The target is a sigma-54 factor interaction domain-containing protein from an unclassified Paraclostridium, possibly just one domain of it. Its site is a largely hydrophobic strand and the helices around it. The 75-residue minibinder pairs a short strand with this one and lays its own helices against the surrounding surface.

Target sequence: MKSILEIAKNVAKTNVNVLLLGESGCGKTTLAKHIHLNSKRAGKPFITINCSTISPNLLESELFGYEGGAFTGANSKGKIGLVELANEGTLFLDEIGDIPKELQSKFLQLIQDKTFTSVGGVKTKKVDIRFISATNVDLINSVNQKNLERIYIIE

Starting binder: SADEEAKRYIEAVKKAKAEFEKFKKEHADDPGLIFHFWLSQEVELGEIFVRLVNSGADIVSVLDEADAQPAIYVQ

Co-folded model of the target and the binder:
Amino acid sequence: MKSILEIAKNVAKTNVNVLLLGESGCGKTTLAKHIHLNSKRAGKPFITINCSTISPNLLESELFGYEGGAFTGANSKGKIGLVELANEGTLFLDEIGDIPKELQSKFLQLIQDKTFTSVGGVKTKKVDIRFISATNVDLINSVNQKNLERIYIIE
Amino acid sequence: SADEEAKRYIEAVKKAKAEFEKFKKEHADDPGLIFHFWLSQEVELGEIFVRLVNSGADIVSVLDEADAQPAIYVQ
């Protein structure tokens, strides 16, 4: 059996996205950084965000940025989000199981199509990002994940 | 054998991608359901990926062929 660091080093050589499964505090962020540093993107940005520690509205604006005047109090020039800042690099998305319902379709679009729209914007933007996502292995058994239970029942 | 596990993983990824595209079309008005279906598929593929790794296969070449998101269990 290969060590987890050896597996990560080999996976880092590919261009594919990565899903890390493990309990909180087990070193997922450290492993994600290790993957980035052993990849072709090692000299490019490594951007992290924890999807569970920020309110849904702030998470959306932090990830995707916003156009000037998108909401009351918005900067008149708008703001570049973490997704755009991670372009050509790696974006580490911690606790993806905690992404609010309102953002799940935007997250999926981003991961699958490498595209997004800023808050208040209409223009589809494209990025070149390697995504490393993390969640705990008990996601399927979570008491609060009603939609996951429906998926298993339907199947 | 390593070859058998590689074939199993690649076929599982192909099947999952096809099922996801069908599910996405069938449930287009429920993006939360689509998101959780996608995530459940990725977890299941991760279990098959563990078998692939334990078989001693060349995971770099297999991942490139499958164009898949491997799930790595962190202990």
């Amino acid at each position: 059996m290969k060590s987890i660091l050896e597996i990560a080093k080999n996976v880092a050589k590919t261009n594919v996205n990565v899903l890390l499964l493990g309990e909180s505090g087990c070193g997922k962020t450290t492993l994600a950084k290790h993957i980035h540093l052993n990849s072709k993107r090692a000299g490019k940005p490594f951007i992290t965000i924890n999807c569970s520690t920020i309110s849904p509205n702030l998470l959306e604006s932090e990830l995707f940025g916003y156009e000037g005047g998108a909401f009351t109090g918005a900067n008149s020039k708008g703001k570049i989000g973490l997704v755009e800042l991670a372009n050509e690099g790696t974006l580490f998305l911690d606790e993806i199981g905690d992404i609010p319902k309102e953002l799940q379709s935007k997250f999926l679009q981003l991961i699958q199509d490498k595209t997004f729209t800023s808050v208040g914007g209409v223009k589809t933007k494209k990025v070149d990002i390697r995504f490393i996502s993390a969640t705990n292995v008990d996601l399927i058994n979570s008491v609060n994940q009603k939609n996951l239970e429906r998926i298993y029942i339907i199947e | 054998s390593a070859d058998e596990e590689a074939k199993r993983y690649i076929e599982a990824v192909k099947k999952a991608k096809a099922e996801f595209e069908k599910f996405k079309k069938e449930h287009a008005d429920d993006p939360g359901l689509i998101f959780h279906f996608w995530l459940s598929q990725e977890v299941e593929l991760g279990e098959i990926f563990v078998r692939l790794v334990n078989s001693g296969a060349d995971i770099v070449s297999v991942l490139d062929e499958a164009d898949a998101q491997p799930a790595i269990y962190v202990q």

All structures and binding changes here are computational predictions, not observations. Each trial modifies the reference, meaning the best design so far, which is initially the starting binder.

The first trial changes P to F at position 31 and I to V at position 59, and the modelled interaction gets weaker. In the binder's second helix, F31 rests against target S105 as proline did, so the ring finds no new partner. In the third helix, the shorter V59 loses target N10 and only grazes V11. Other contacts also rearrange, and neither substitution can be blamed alone.

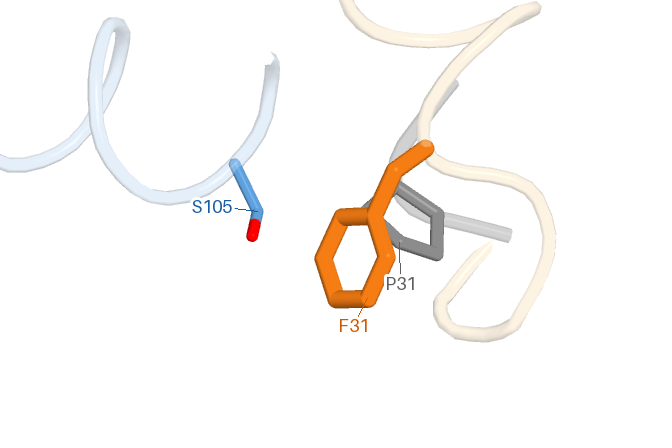
P to F at position 31 beside target S105, with the old side chain gray, the new one orange and target residues blue. Throughout, dashed lines are the polar contacts of just the one model drawn; the text goes by what most predictions agree on, which may be fewer bonds.

Next come F to N at position 35 and N to L at position 54, which make the modelled interaction much weaker. The variant has no reliable bound arrangement. In the reference, F35 of the binder's second helix lies against target Q104 and F107, whereas binder N54 hardly reaches target M1. Replacing the ring with a small polar amide is therefore the likelier cause.

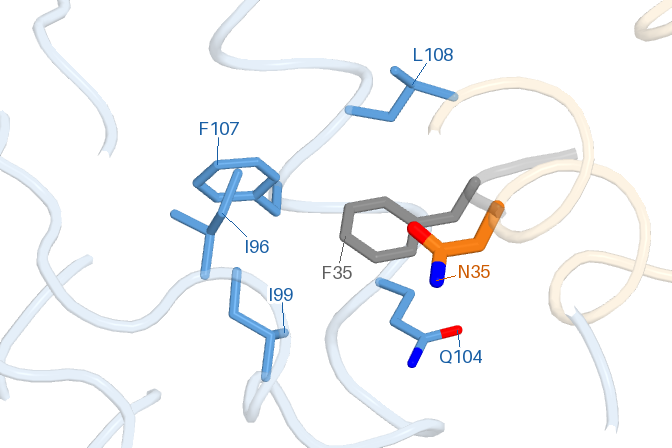
F to N at position 35, overlaid on the reference pose, with target I96, I99, Q104, F107 and L108.

With N to Y at position 54 and A to L at position 57, the modelled interaction weakens. Binder Y54 now sits against target M1, while L57, in a binder loop, only brushes target K2 as alanine did. These contacts do not explain the decline.

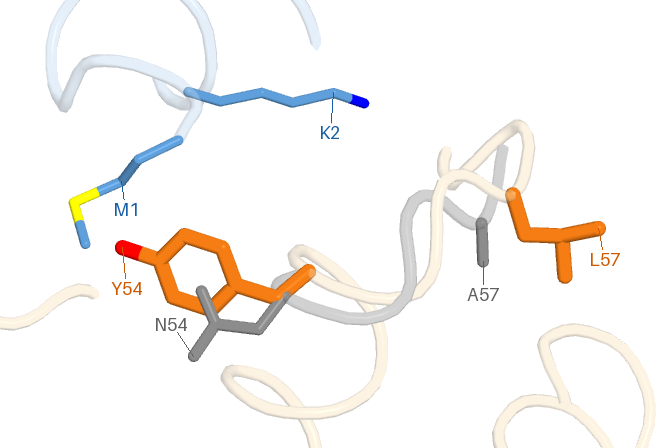
N to Y at position 54 and A to L at position 57, near target M1 and K2.

Trial four pairs A to G at position 68 with I to T at position 72, giving a weaker modelled interaction. In the reference, I72 of the binder's strand nestles among target I4, V18 and L20 and forms backbone hydrogen bonds with L19 and L21. Binder A68 only skims target V16 and N17. Afterwards the binder shifts, and neither new residue holds on to the target. Threonine's hydroxyl probably suits that greasy patch poorly, though glycine may also loosen the preceding loop.

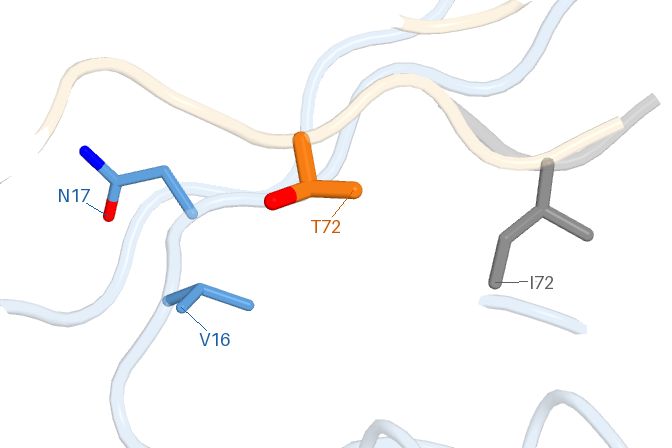
I to T at position 72, with the old binder overlaid on the new pose and target V16 and N17 drawn.

Changing K to E at position 24 and I to K at position 72 leaves the modelled interaction far weaker. The binder can no longer be placed reliably. Its K24, in the first helix, has no consistent partner in the reference, so suspicion falls on K72, which would bury a charge among hydrophobic target side chains.

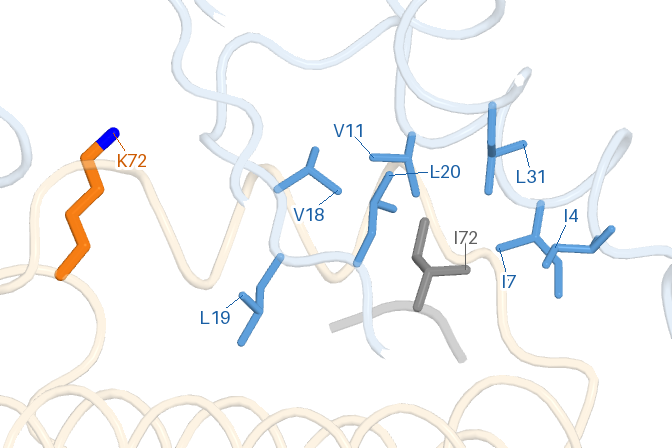
I to K at position 72, overlaid on the reference pose, with target I4, I7, V11, V18, L19, L20 and L31.

Trial six combines K to S at position 24 with A to F at position 71, and the modelled interaction comes out weaker. Binder position 24 stays unengaged, and F71, in the binder's strand, meets the same target L19 and L21 as alanine. Some contacts appear elsewhere, but binder W38, I59 and V60 lose target F107, N10 and T14, respectively. The bulky ring may disturb how the helices sit.

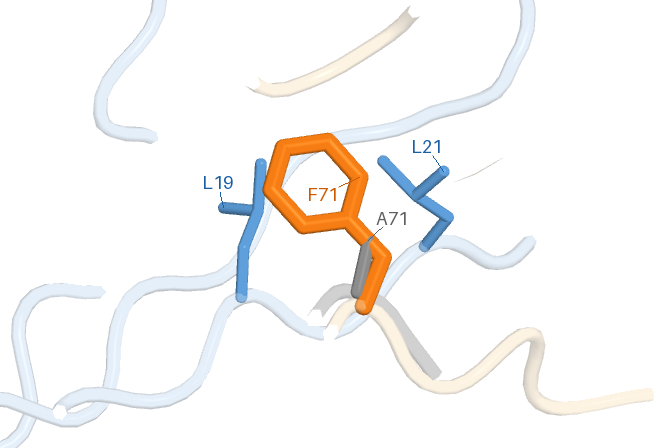
A to F at position 71, beside target L19 and L21.

A lone substitution, V to Y at position 74, leaves the modelled interaction about the same. Just beyond the binder's strand, tyrosine keeps valine's contacts with target I4, C26 and K28 and its backbone bond to L21, while adding G27 and L31. There seems to be room for a ring but little reward, so the reference keeps valine.

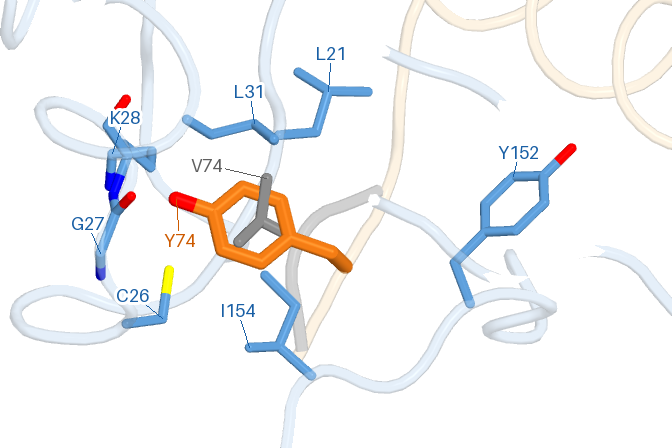
V to Y at position 74, among target L21, C26, G27, K28, L31, Y152 and I154.

Trial eight changes H to E at position 36 and Y to R at position 73, and the modelled interaction gets much stronger. Binder H36, in the second helix, only grazes target Q104. E36 instead lies against target V143, makes a backbone hydrogen bond to N147 and forms a salt bridge with R150. Binder R73 touches target L21 as tyrosine did. Elsewhere, binder E42 and V60 gain target L19 and K13, while binder L39 loses target L139. The new charge pair is the most plausible explanation, although the substitutions are not separated here. Both carry forward into the new reference.

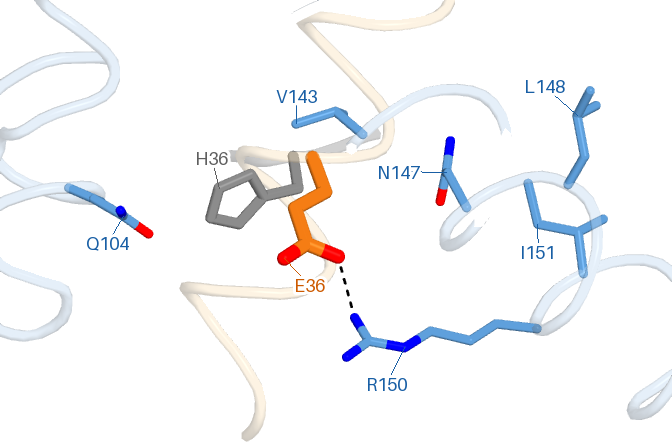
H to E at position 36, with target Q104, V143, N147, L148, R150 and I151.

Trying F to N at position 35 with D to N at position 67 greatly weakens the modelled interaction. No dependable pose remains. Binder F35 contacts target Q104, F107 and L108 in this reference, while D67, in a binder loop, merely skirts target V16. Asparagine at 35 has now given the same result with different companions, which points toward the missing ring.

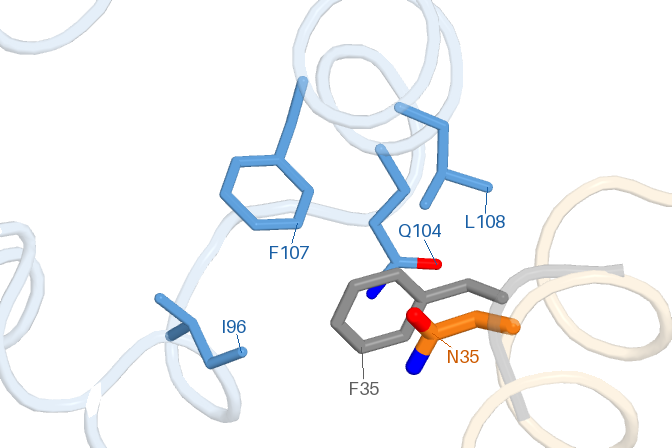
F to N at position 35, overlaid on the reference pose, with target I96, Q104, F107 and L108.

After K to P at position 24 and P to Y at position 70, the modelled interaction is much weaker. The binder's placement becomes uncertain. In the reference, its K24 lightly touches target Q112, and its P70 begins the strand, sitting against target V11 and V16 with a backbone bond to L19. Proline could disrupt the first helix, tyrosine could crowd the strand, or both.

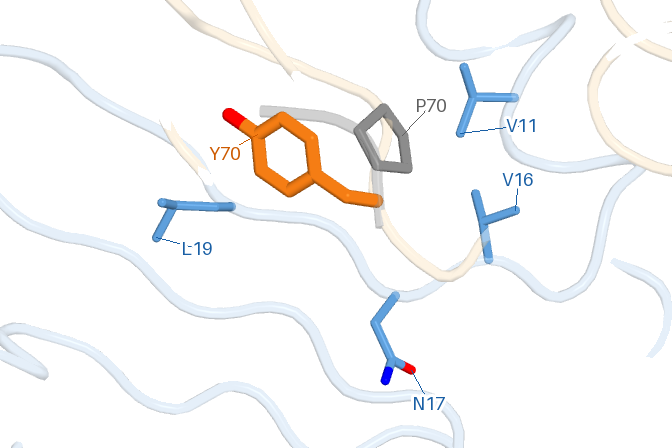
P to Y at position 70, near target V11, V16, N17 and L19.

On its own, P to V at position 70 makes the modelled interaction stronger. Valine keeps target V16, trades V11 for V18, and adds a backbone hydrogen bond with N17 to the one with L19. Unlike proline, it has a backbone NH to donate, and its branched shape favors strands, so better strand pairing is a reasonable inference. Among other adjustments, binder E36 gains a salt bridge with target K146. This variant becomes the reference.

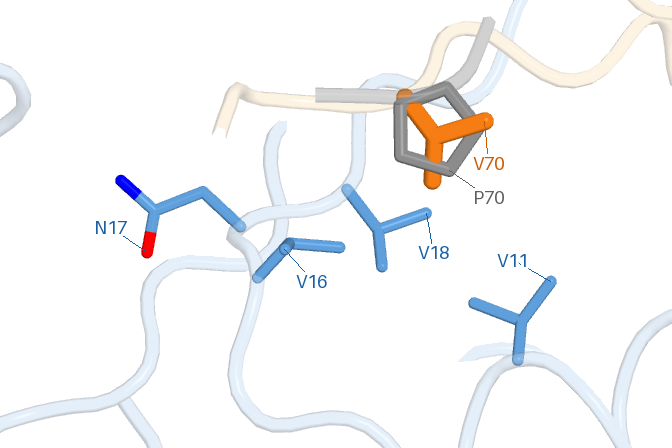
P to V at position 70, near target V11, V16, N17 and V18.

Trial twelve substitutes W to Y at position 38, and the modelled interaction weakens sharply. From the binder's second helix, tryptophan spans target I96, F107, L108 and I111, whereas tyrosine retains only L108. Being aromatic is apparently not enough, as this patch seems to need the broad indole surface.

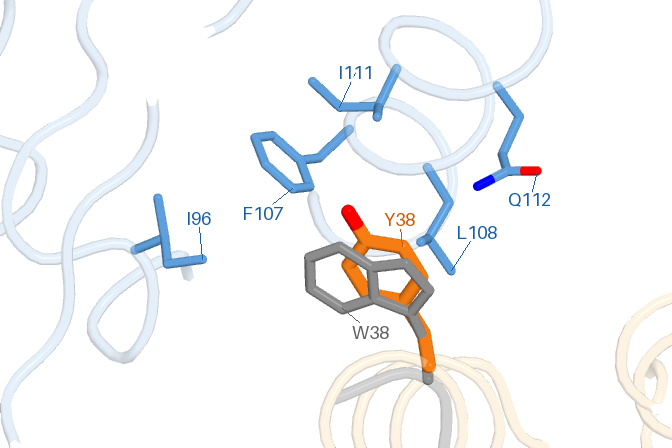
W to Y at position 38, with target I96, F107, L108, I111 and Q112.

Going from F to H at position 35 yields a weaker modelled interaction. Phenylalanine here reaches target I96, Q104, F107 and L108, but histidine keeps only Q104. Its smaller, more polar ring probably matches the hydrophobic residues less well, and a new hydrogen bond from binder K24 to target Q112 does not make up the difference.

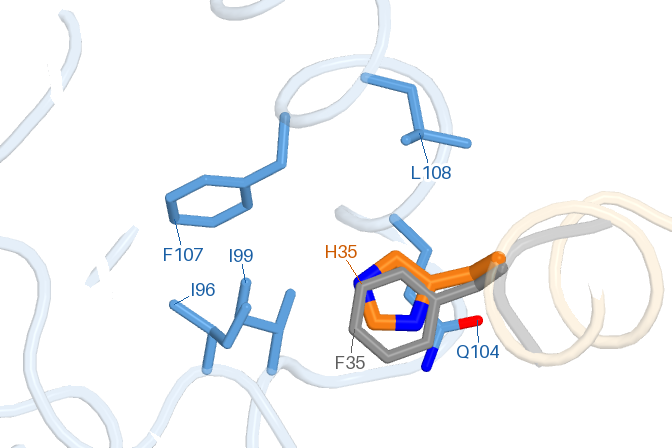
F to H at position 35, with target I96, I99, Q104, F107 and L108.

With F to V at position 35, the modelled interaction gets far weaker. Valine also retains only target Q104, and neighboring binder W38 loses target I96. Since valine is nonpolar yet fares worse than histidine, reach and a flat ring seem to matter alongside hydrophobicity.

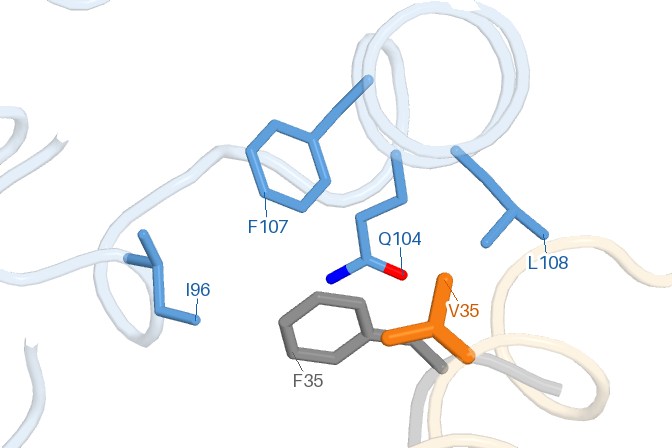
F to V at position 35, with target I96, Q104, F107 and L108.

Substituting R to A at position 73 makes no appreciable difference to the modelled interaction. In this reference, arginine only brushes target I4, L21 and V137, and alanine still brushes I4 and L21. R73 stays, but its side chain looks dispensable. That supports E36 as the source of the earlier gain, without excluding a benefit from removing tyrosine.

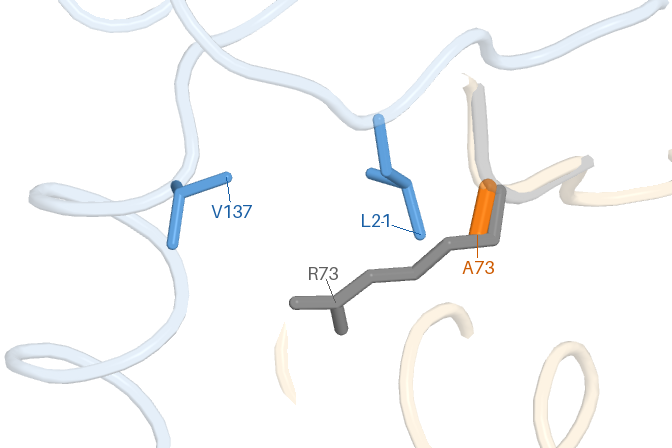
R to A at position 73, beside target L21 and V137.

Trial sixteen changes F to W at position 23 and V to L at position 74, and the modelled interaction holds roughly steady. Neither ring at 23, in the binder's first helix, engages the target. Binder L74 keeps target C26, L31 and the backbone bond to L21, exchanging L20 for I4 and K28. The position again looks tolerant, and neither substitution is kept.

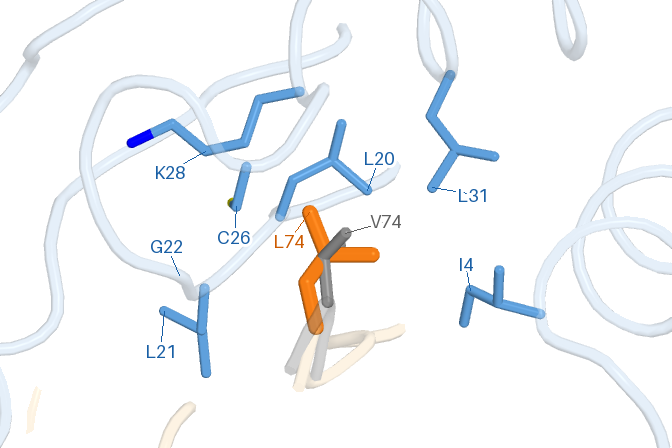
V to L at position 74, among target I4, L20, L21, G22, C26, K28 and L31.

The best design overall carries H to E at position 36, P to V at position 70 and Y to R at position 73. Its modelled interaction is much stronger than the starting binder's, and its interface is predicted with confidence.

Final binder: SADEEAKRYIEAVKKAKAEFEKFKKEHADDPGLIFEFWLSQEVELGEIFVRLVNSGADIVSVLDEADAQVAIRVQ

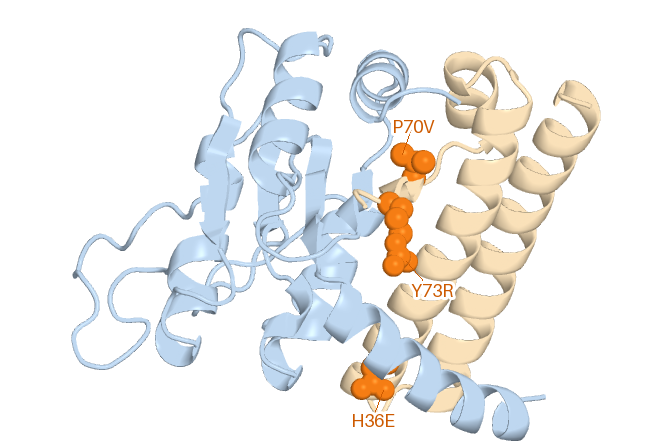
The final complex, with the target pale blue, the binder pale orange and the substituted side chains as orange spheres.

The predictions favor a binder whose second helix presents phenylalanine at 35 and tryptophan at 38 to the target's hydrophobic patch around I96, F107 and L108, probably helped by glutamate at 36 facing target K146 and R150. On the binder's strand, they favor valine at 70 and isoleucine at 72, combining nonpolar packing with backbone pairing to target N17, L19 and L21. Binder position 73 accepts arginine or alanine, and 74 accepts larger side chains without clear benefit. The predictions argue against smaller or more polar residues at 35 and 38 and, less directly because the evidence comes from paired substitutions, against polarity or charge at 72, bulky rings at 70 and 71, and proline inside the first helix.